The target is a DUF982 domain-containing protein from an unclassified Rhizobium, possibly just one domain of it, and the binder is a 126-residue nanobody. Every structure and outcome here is a computed prediction, untested by experiment.

Target sequence: MGSDLWEQPVEVTVDCGDHFKSIRNCRDAIAYMMTSWPGERRASFSFARRIILKAIDGRAKAADAAAAFKAAAIEAGLIK

Starting nanobody: DVQLVESGGGLVQAGGSLRLSCAASGFTSGIYIMYWGRQAPGKGREWVSGILSIGGITAYASSVKGRFTISRDNAKNTLYLQMNNLKPEDTALYYCVKEDLYESPDGDVLVSIYYWGQGTQVTVSS

Co-folded model of the target and the binder:
Amino acid sequence: MGSDLWEQPVEVTVDCGDHFKSIRNCRDAIAYMMTSWPGERRASFSFARRIILKAIDGRAKAADAAAAFKAAAIEAGLIK
Amino acid sequence: DVQLVESGGGLVQAGGSLRLSCAASGFTSGIYIMYWGRQAPGKGREWVSGILSIGGITAYASSVKGRFTISRDNAKNTLYLQMNNLKPEDTALYYCVKEDLYESPDGDVLVSIYYWGQGTQVTVSS
């Protein structure tokens, strides 16, 4: 848990924009992407998912996963 | 070569429970996601719950969280969905899906291959 903790959490929308959730690690990120990602899954979504899955498997850095997730969330308009 | 067979559906009264199984054969090792979806008559498909092959990670749609539990028996290659406190709106064809994730030989691309079960009917009477 501590080794997977992101330096900066990413605040994203849930419940169609009614609430926000703080994504603090790769496990939270992949769960959010499975359940809450709105509509269109663009190339940035696919790239972020790949890096996050690799990080969970110990084959990529948590910081790189966080950056990719944030970029995908910004593009999708999910950031607080 | 990968085959998914669901079972455990049936007719149940509201408030009741069922446990669905999805037996998988022809599995290859690696990173994959398995999930349950459902489709009610005249409606689109709804993602219900998923489990990742690594990290012990599960996720649930808000409509079922707290009532449904996904689990996996790795030795049997079987996915389960325990459904408690069932409601008439849970009535649907429930199907399992396996998404296998393969890296290209050079590691630049991650390719998804999807396998689908045919589904098992769950009917919840009021």

Numbering runs sequentially along each chain, without an antibody scheme. The starting design sits against a mostly helical face. Its CDR2 loop and framework Trp47 cover a largely hydrophobic patch including the target's Ile30, Met34, Leu53 and Ile56. In CDR3, Glu99 pairs with target Arg49, and Glu103 with target Lys54 and Arg59. Each trial modifies the best design so far, the incumbent, and substitutions are always in the binder.

## Trial 1: Positions 54 and 108

Ile54 packs against target Ile56 and Asp57, while Asp108 grazes target Arg50. Does binding rise after Ile54 to Arg and Asp108 to Pro?

Prediction: No, it falls sharply.

No reliable pose emerges. Lost hydrophobic packing or a proline-constrained CDR3 could be responsible. The starting design stays.

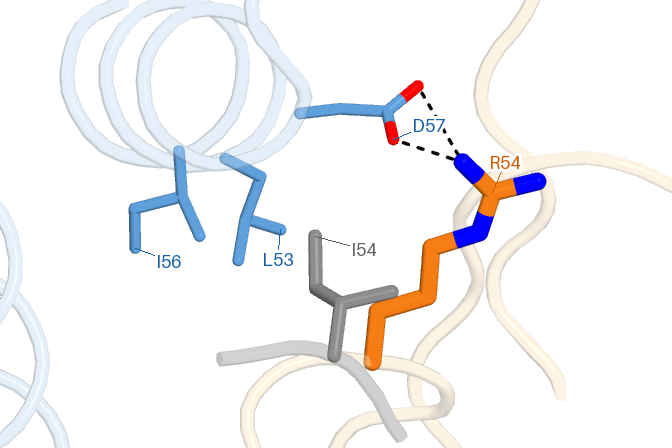
Ile54 to Arg, with the old side chain gray, the new one orange, and target Leu53, Ile56 and Asp57 blue. Throughout, dashed lines are the polar contacts of just the one model drawn; only those that persist from model to model count as bonds in the text.

## Trial 2: Positions 101 and 110

Leu101 brushes target Arg49 and Leu53, and Leu110 rests on target Arg50. What do Leu101 to Phe and Leu110 to Phe do to binding strength?

Prediction: It increases.

Phe101 packs properly against Arg49 and Leu53, and Phe110 reaches both Arg50 and Leu53. Flat rings plausibly suit this surface, covering a leucine while lying along arginine side chains. Both are carried forward.

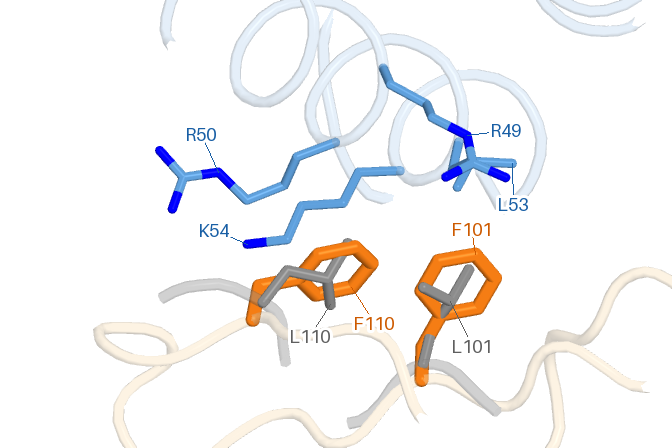
Leu101 to Phe and Leu110 to Phe beside target Arg49, Arg50, Leu53 and Lys54.

## Trial 3: Positions 111, 113 and 114

Val111 and Ile113 have no stable target contact, and Tyr114 skims target Arg49. How would affinity compare with Val111 to Ile, Ile113 to Thr and Tyr114 to Lys?

Prediction: Higher than the incumbent's.

The contacts do not explain it. Positions 111 and 113 still lack partners, and Lys114 sits near target Arg41, a like charge. All three are kept.

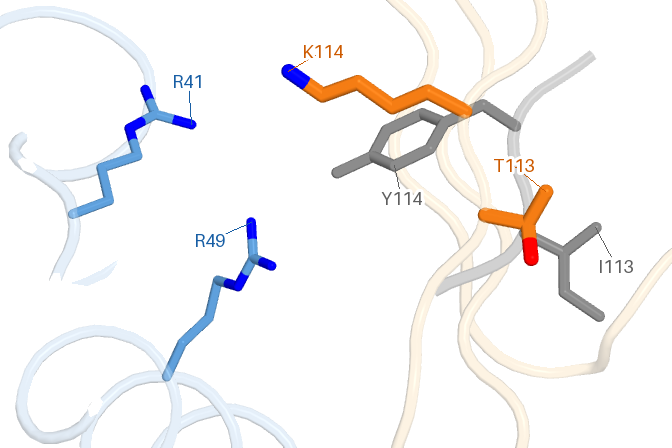
Tyr114 to Lys and Ile113 to Thr, with target Arg41 and Arg49.

## Trial 4: Positions 56 and 103

Gly56 lightly touches target Arg27, and Glu103 forms salt bridges with target Lys54 and Arg59. Does binding rise after Gly56 to Trp and Glu103 to Lys?

Prediction: No, it drops steeply.

The variant finds no convincing pose. Lysine would face two positive charges, and tryptophan may crowd CDR2. Neither is kept.

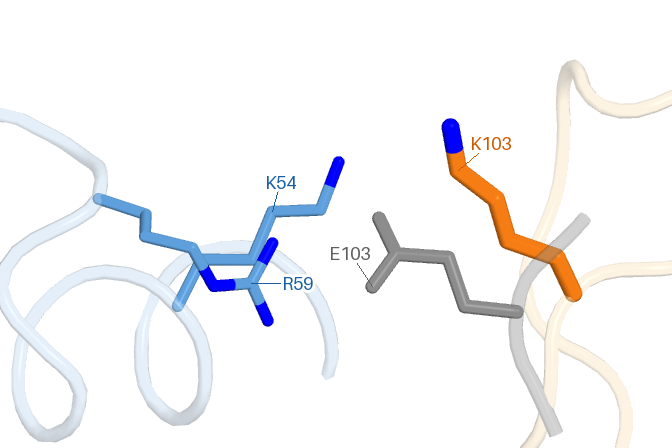
Glu103 to Lys, laid onto the earlier design's pose, near target Lys54 and Arg59.

## Trial 5: Positions 56 and 59

Gly56 grazes target Arg27, and Ala59 packs on target Ala31. How do Gly56 to Ile and Ala59 to Thr affect binding strength?

Prediction: It decreases greatly.

The pose is again uncertain. Both substitutions put branched side chains where there may be room only for small residues. The incumbent stands.

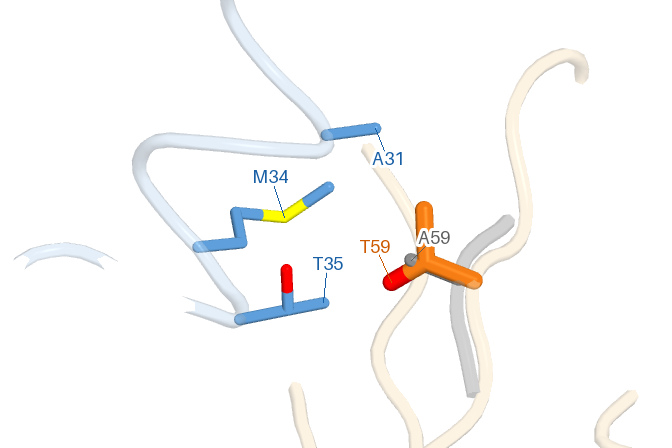
Ala59 to Thr, laid onto the earlier design's pose, with target Ala31, Met34 and Thr35.

## Trial 6: Positions 54, 56 and 103

Ile54 contacts target Ile56 and Asp57, Gly56 brushes target Arg27, and Glu103 pairs with target Lys54 and Arg59. Where would Ile54 to Val, Gly56 to Ser and Glu103 to Phe leave affinity?

Prediction: Far below the incumbent's.

No dependable pose appears, and the variant is dropped. Phenylalanine cannot form salt bridges. Position 56 may also need glycine's backbone freedom, though it never changes alone.

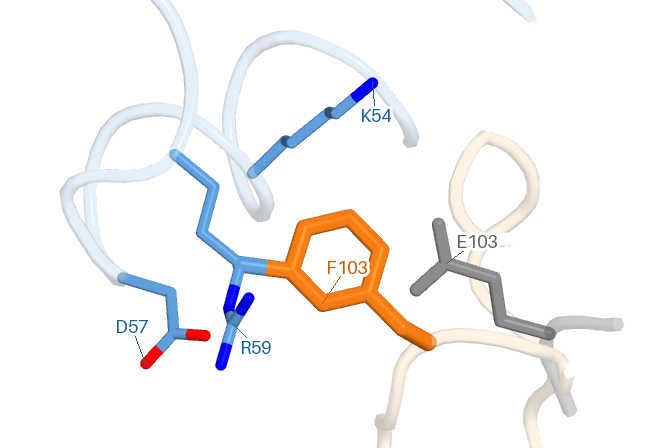
Glu103 to Phe near target Lys54, Asp57 and Arg59.

## Trial 7: Positions 31 and 110

Ile31 in CDR1 packs on target Leu53, and Phe110 on target Arg50 and Leu53. Does binding rise after Ile31 to Leu and Phe110 to Trp?

Prediction: No, it falls a long way.

Leu31 only skims target Leu53 and Arg59, while Trp110 keeps Arg50 but trades Leu53 for Lys54. Poorer coverage of Leu53 may contribute. Both are discarded.

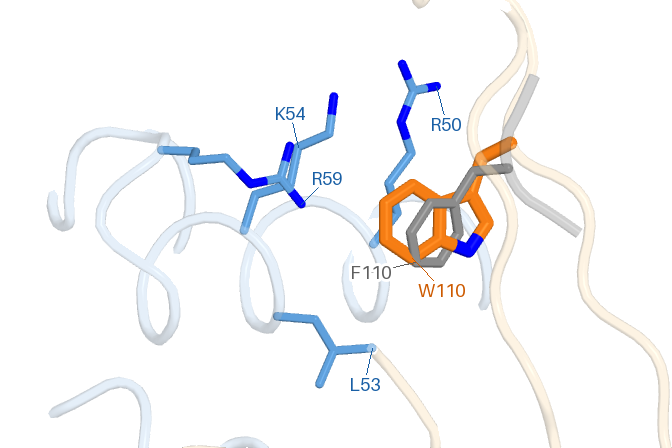
Phe110 to Trp among target Arg50, Leu53, Lys54 and Arg59.

## Trial 8: Positions 105 and 114

Pro105 has no lasting target contact, and Lys114 lies near target Arg41. What is the impact of Pro105 to Glu and Lys114 to Phe?

Prediction: Binding strength increases greatly.

Glu105 has no steady partner, and Phe114 just brushes Arg41. Elsewhere, binder Tyr35 gains a hydrogen bond to Arg41, and it and Ala59 pack on target Met34, which Trp47 releases. Replacing a repelling charge with a ring may let Tyr35 settle, and glutamate may suit the positive surface, but the effects cannot be separated. This becomes the incumbent.

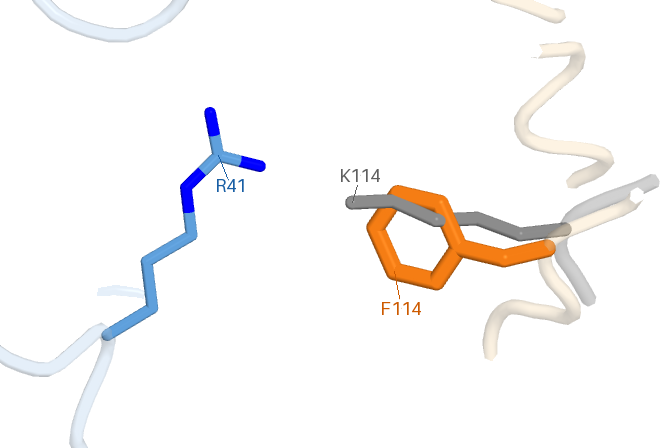
Lys114 to Phe beside target Arg41.

## Trial 9: Positions 58 and 114

Thr58 lightly touches target Ala31 and Met34, as Phe114 does target Arg41. How would affinity compare with Thr58 to Ser and Phe114 to Val?

Prediction: Much lower.

Neither new residue holds a contact. Binder Ile33 and Tyr35 leave Met34, and Tyr35 loses its bond to Arg41. New contacts with Met34 and target Lys54 apparently do not compensate. Merely being uncharged at 114 may not suffice. The incumbent stays.

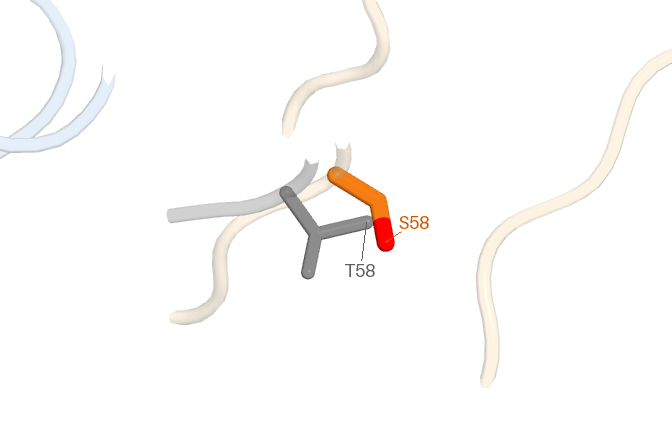
Thr58 to Ser, with no target residue close enough to draw.

## Trial 10: Positions 101 and 110

Phe101 packs on target Arg49 and Phe110 on target Arg50, and they share target Leu53. Does binding rise after Phe101 to Leu and Phe110 to Leu?

Prediction: No, it falls.

The leucines keep the arginines but lose Leu53. Binder Ile31 also leaves Leu53 and Ile54 loses its packing, though Ser112 gains a hydrogen bond to Arg49. This reversal of trial 2 supports the phenylalanines as a pair, and they stay.

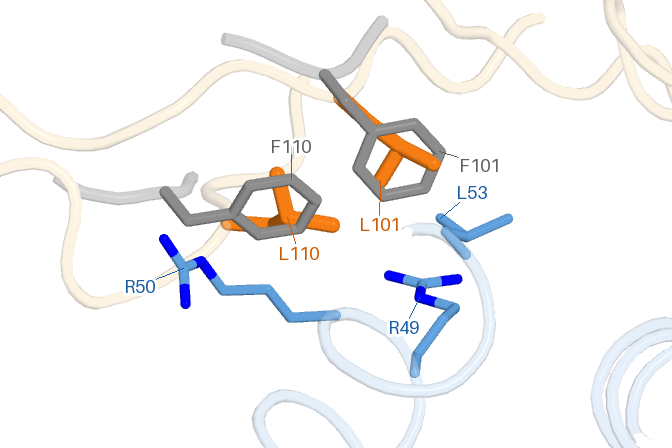
Phe101 to Leu and Phe110 to Leu, with target Arg49, Arg50 and Leu53.

## Trial 11: Positions 54, 103 and 110

Ile54 sits on target Ile56 and Asp57, Glu103 pairs with target Arg59, and Phe110 covers target Arg50 and Leu53. How do Ile54 to Tyr, Glu103 to Ile and Phe110 to Trp affect binding strength?

Prediction: It decreases sharply.

No pose can be trusted. Removing a salt bridge while enlarging two packed side chains probably spoils the fit. None is retained.

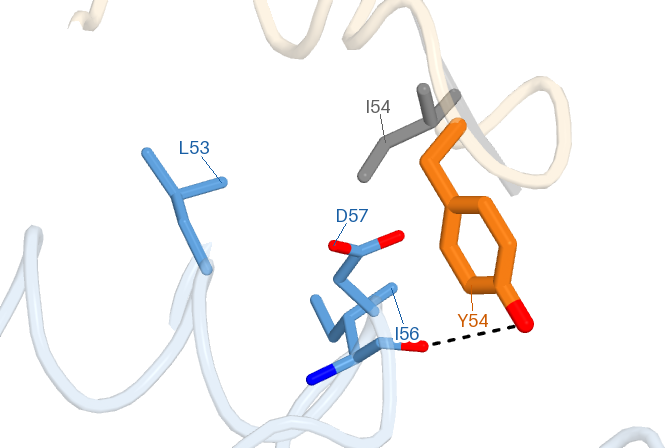
Ile54 to Tyr near target Leu53, Ile56 and Asp57.

## Trial 12: Positions 52, 58 and 107

Leu52 packs on target Leu53, Thr58 grazes target Ala31 and Met34, and Gly107's backbone hydrogen-bonds to target Arg50. Where would Leu52 to Val, Thr58 to Ile and Gly107 to Tyr leave affinity?

Prediction: Far below the incumbent's.

Val52 contacts Met34 instead, Ile58 has no steady partner, and Tyr107's backbone bonds to target Lys54. Binder Ile31 leaves Leu53 and Tyr35 loses both its contacts, suggesting a shifted interface. The variant is set aside.

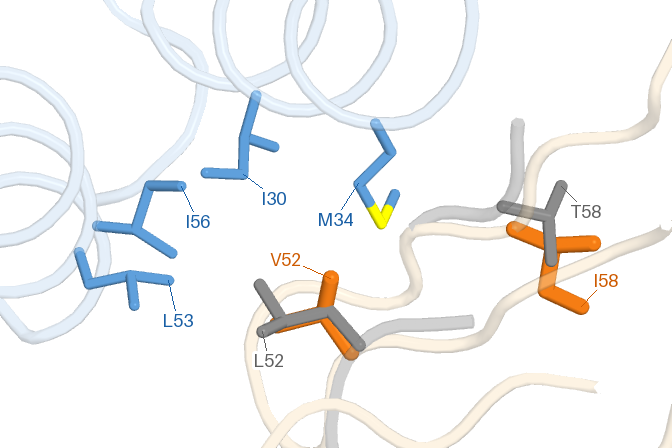
Leu52 to Val and Thr58 to Ile, with target Ile30, Met34, Leu53 and Ile56.

## Trial 13: Positions 51 and 108

Ile51 just reaches target Met34, and Asp108 target Arg50. Does binding rise after Ile51 to Thr and Asp108 to Ala?

Prediction: No, it falls heavily.

Both light contacts vanish. Binder Tyr35 and Ala59 also leave Met34, and Tyr35's bond to target Arg41 breaks. Ile51 may support CDR2, or Asp108 may supply useful negative charge. Both original residues stay.

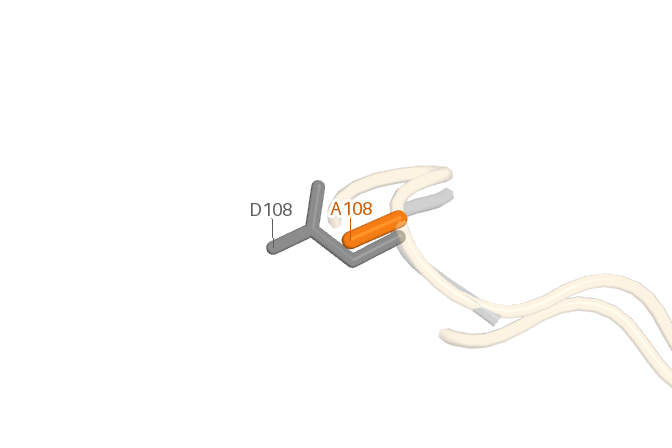
Asp108 to Ala, with no target residue near enough to show.

## Trial 14: Positions 33, 54 and 110

Ile33 packs on target Met34, Ile54 on target Ile56 and Asp57, and Phe110 on target Arg50 and Leu53. What is the impact of Ile33 to Val, Ile54 to Lys and Phe110 to Trp?

Prediction: Binding strength decreases greatly.

The new lysine forms a salt bridge with Asp57, and Trp110 adds target Lys54. But Val33 scarcely reaches Met34, packing on Ile56 disappears, and binder Tyr60 loses its backbone bond to target Thr35. The losses seem to outweigh the gains, and the incumbent holds.

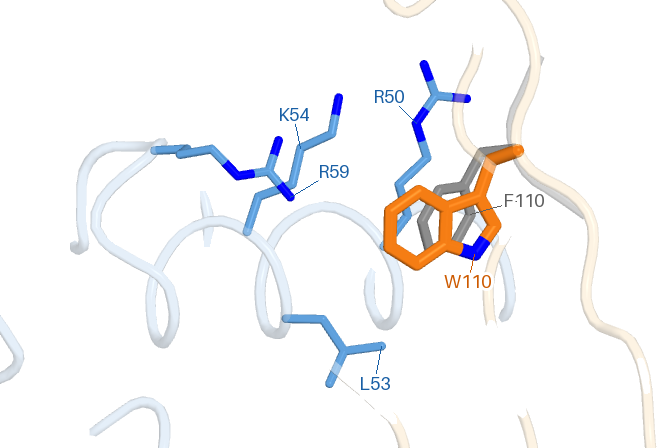
Phe110 to Trp beside target Arg50, Leu53, Lys54 and Arg59.

## Trial 15: Positions 31, 55 and 110

Ile31 contacts target Leu53 and Asp57, Gly55's backbone bonds to target Arg27, and Phe110 covers target Arg50 and Leu53. How would affinity compare with Ile31 to Met, Gly55 to Asp and Phe110 to Trp?

Prediction: Much lower.

Met31 keeps both partners, Asp55 forms a salt bridge with Arg27, and Trp110 adds target Lys54. Yet binder Tyr35, Ile57 and Gly107 lose target Arg41, Ile56 and Arg50, respectively. The larger residues may nudge the binder out of place. None is carried forward.

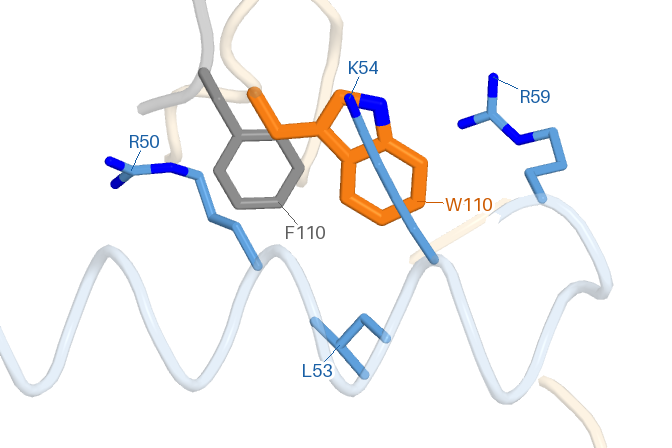
Phe110 to Trp, with target Arg50, Leu53, Lys54 and Arg59.

## Trial 16: Positions 57, 101 and 110

Ile57 packs on target Arg27, Ile30 and Ile56, while Phe101 and Phe110 cover target Arg49, Arg50 and Leu53. Does binding rise after Ile57 to His, Phe101 to Asp and Phe110 to Ser?

Prediction: No, it drops steeply.

No credible pose remains, probably because three hydrophobic contacts turn polar at once. The incumbent stands.

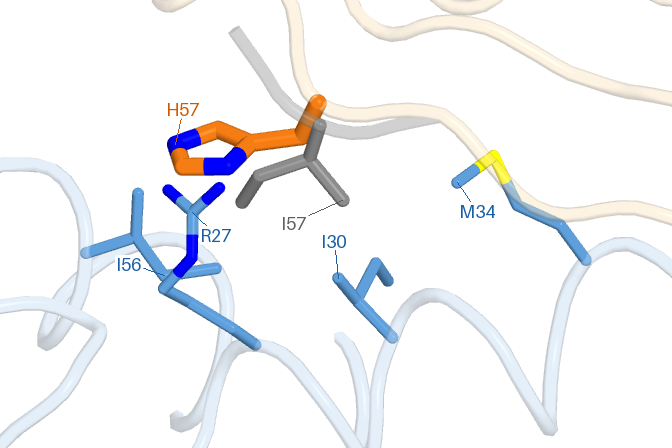
Ile57 to His, laid onto the earlier design's pose, with target Arg27, Ile30, Met34 and Ile56.

## Trial 17: Positions 31 and 35

Ile31 packs on target Leu53 and Asp57. Tyr35 packs on target Met34 and hydrogen-bonds to target Arg41. How do Ile31 to Val and Tyr35 to Thr affect binding strength?

Prediction: It decreases greatly.

Val31 keeps only Asp57, and the new threonine holds no contact. Both seem too short for their old partners, and neither is kept.

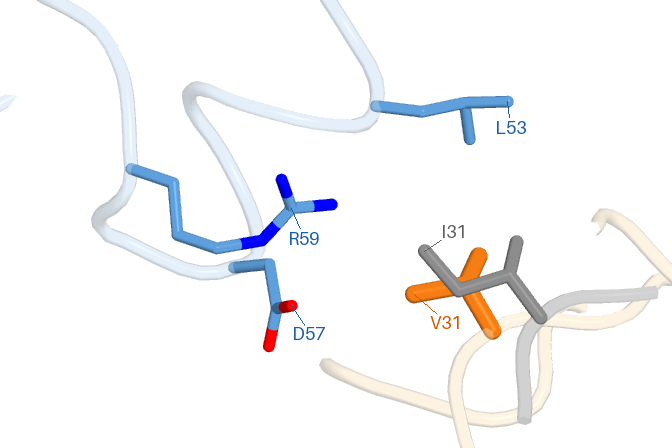
Ile31 to Val near target Leu53, Asp57 and Arg59.

## The resulting design

The best design comes from trial 8, with a confidently modelled interface and far stronger predicted binding than the start. It carries Leu101 to Phe, Pro105 to Glu, Leu110 to Phe, Val111 to Ile, Ile113 to Thr and Tyr114 to Phe, all in CDR3.

Final sequence: DVQLVESGGGLVQAGGSLRLSCAASGFTSGIYIMYWGRQAPGKGREWVSGILSIGGITAYASSVKGRFTISRDNAKNTLYLQMNNLKPEDTALYYCVKEDFYESEDGDVFISTFYWGQGTQVTVSS

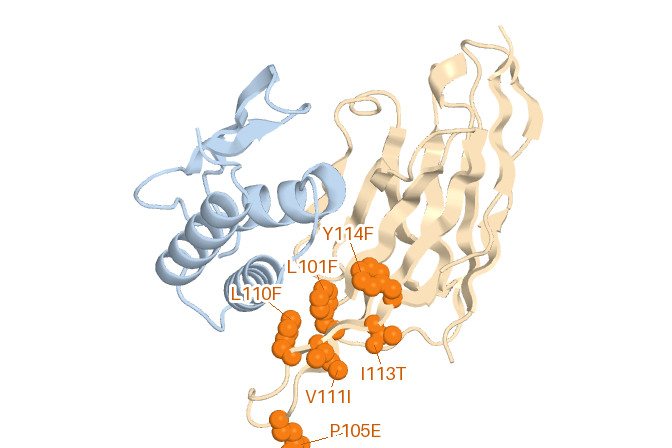
The final complex, with the target pale blue, the binder pale orange, and side chains that differ from the start as orange spheres.

## What this target wants

The predictions favor hydrophobic cover for target Leu53, from binder Phe101, Phe110, Ile31 and Leu52. The phenylalanine pair has the clearest support, since it is tested in both directions. Binder Ile54 and Ile57 cover target Ile56, while Ile33, Tyr35 and a small Ala59 meet target Met34.

Around that core, the predictions favor acidic and hydrogen-bonding partners for the target's arginines: Glu99 for Arg41 and Arg49, Glu103 for Arg59, Tyr35 for Arg41, and the backbones of Gly55 and Gly107 for Arg27 and Arg50. The best design also has phenylalanine at 114, near Arg41.

They disfavor variants that replace Ile54, Gly56 or Glu103, enlarge Phe110 to tryptophan, or loosen Tyr35's contacts. These changes always come with others, so individual blame is uncertain. In these models, a new salt bridge does not rescue a design that gives up existing packing.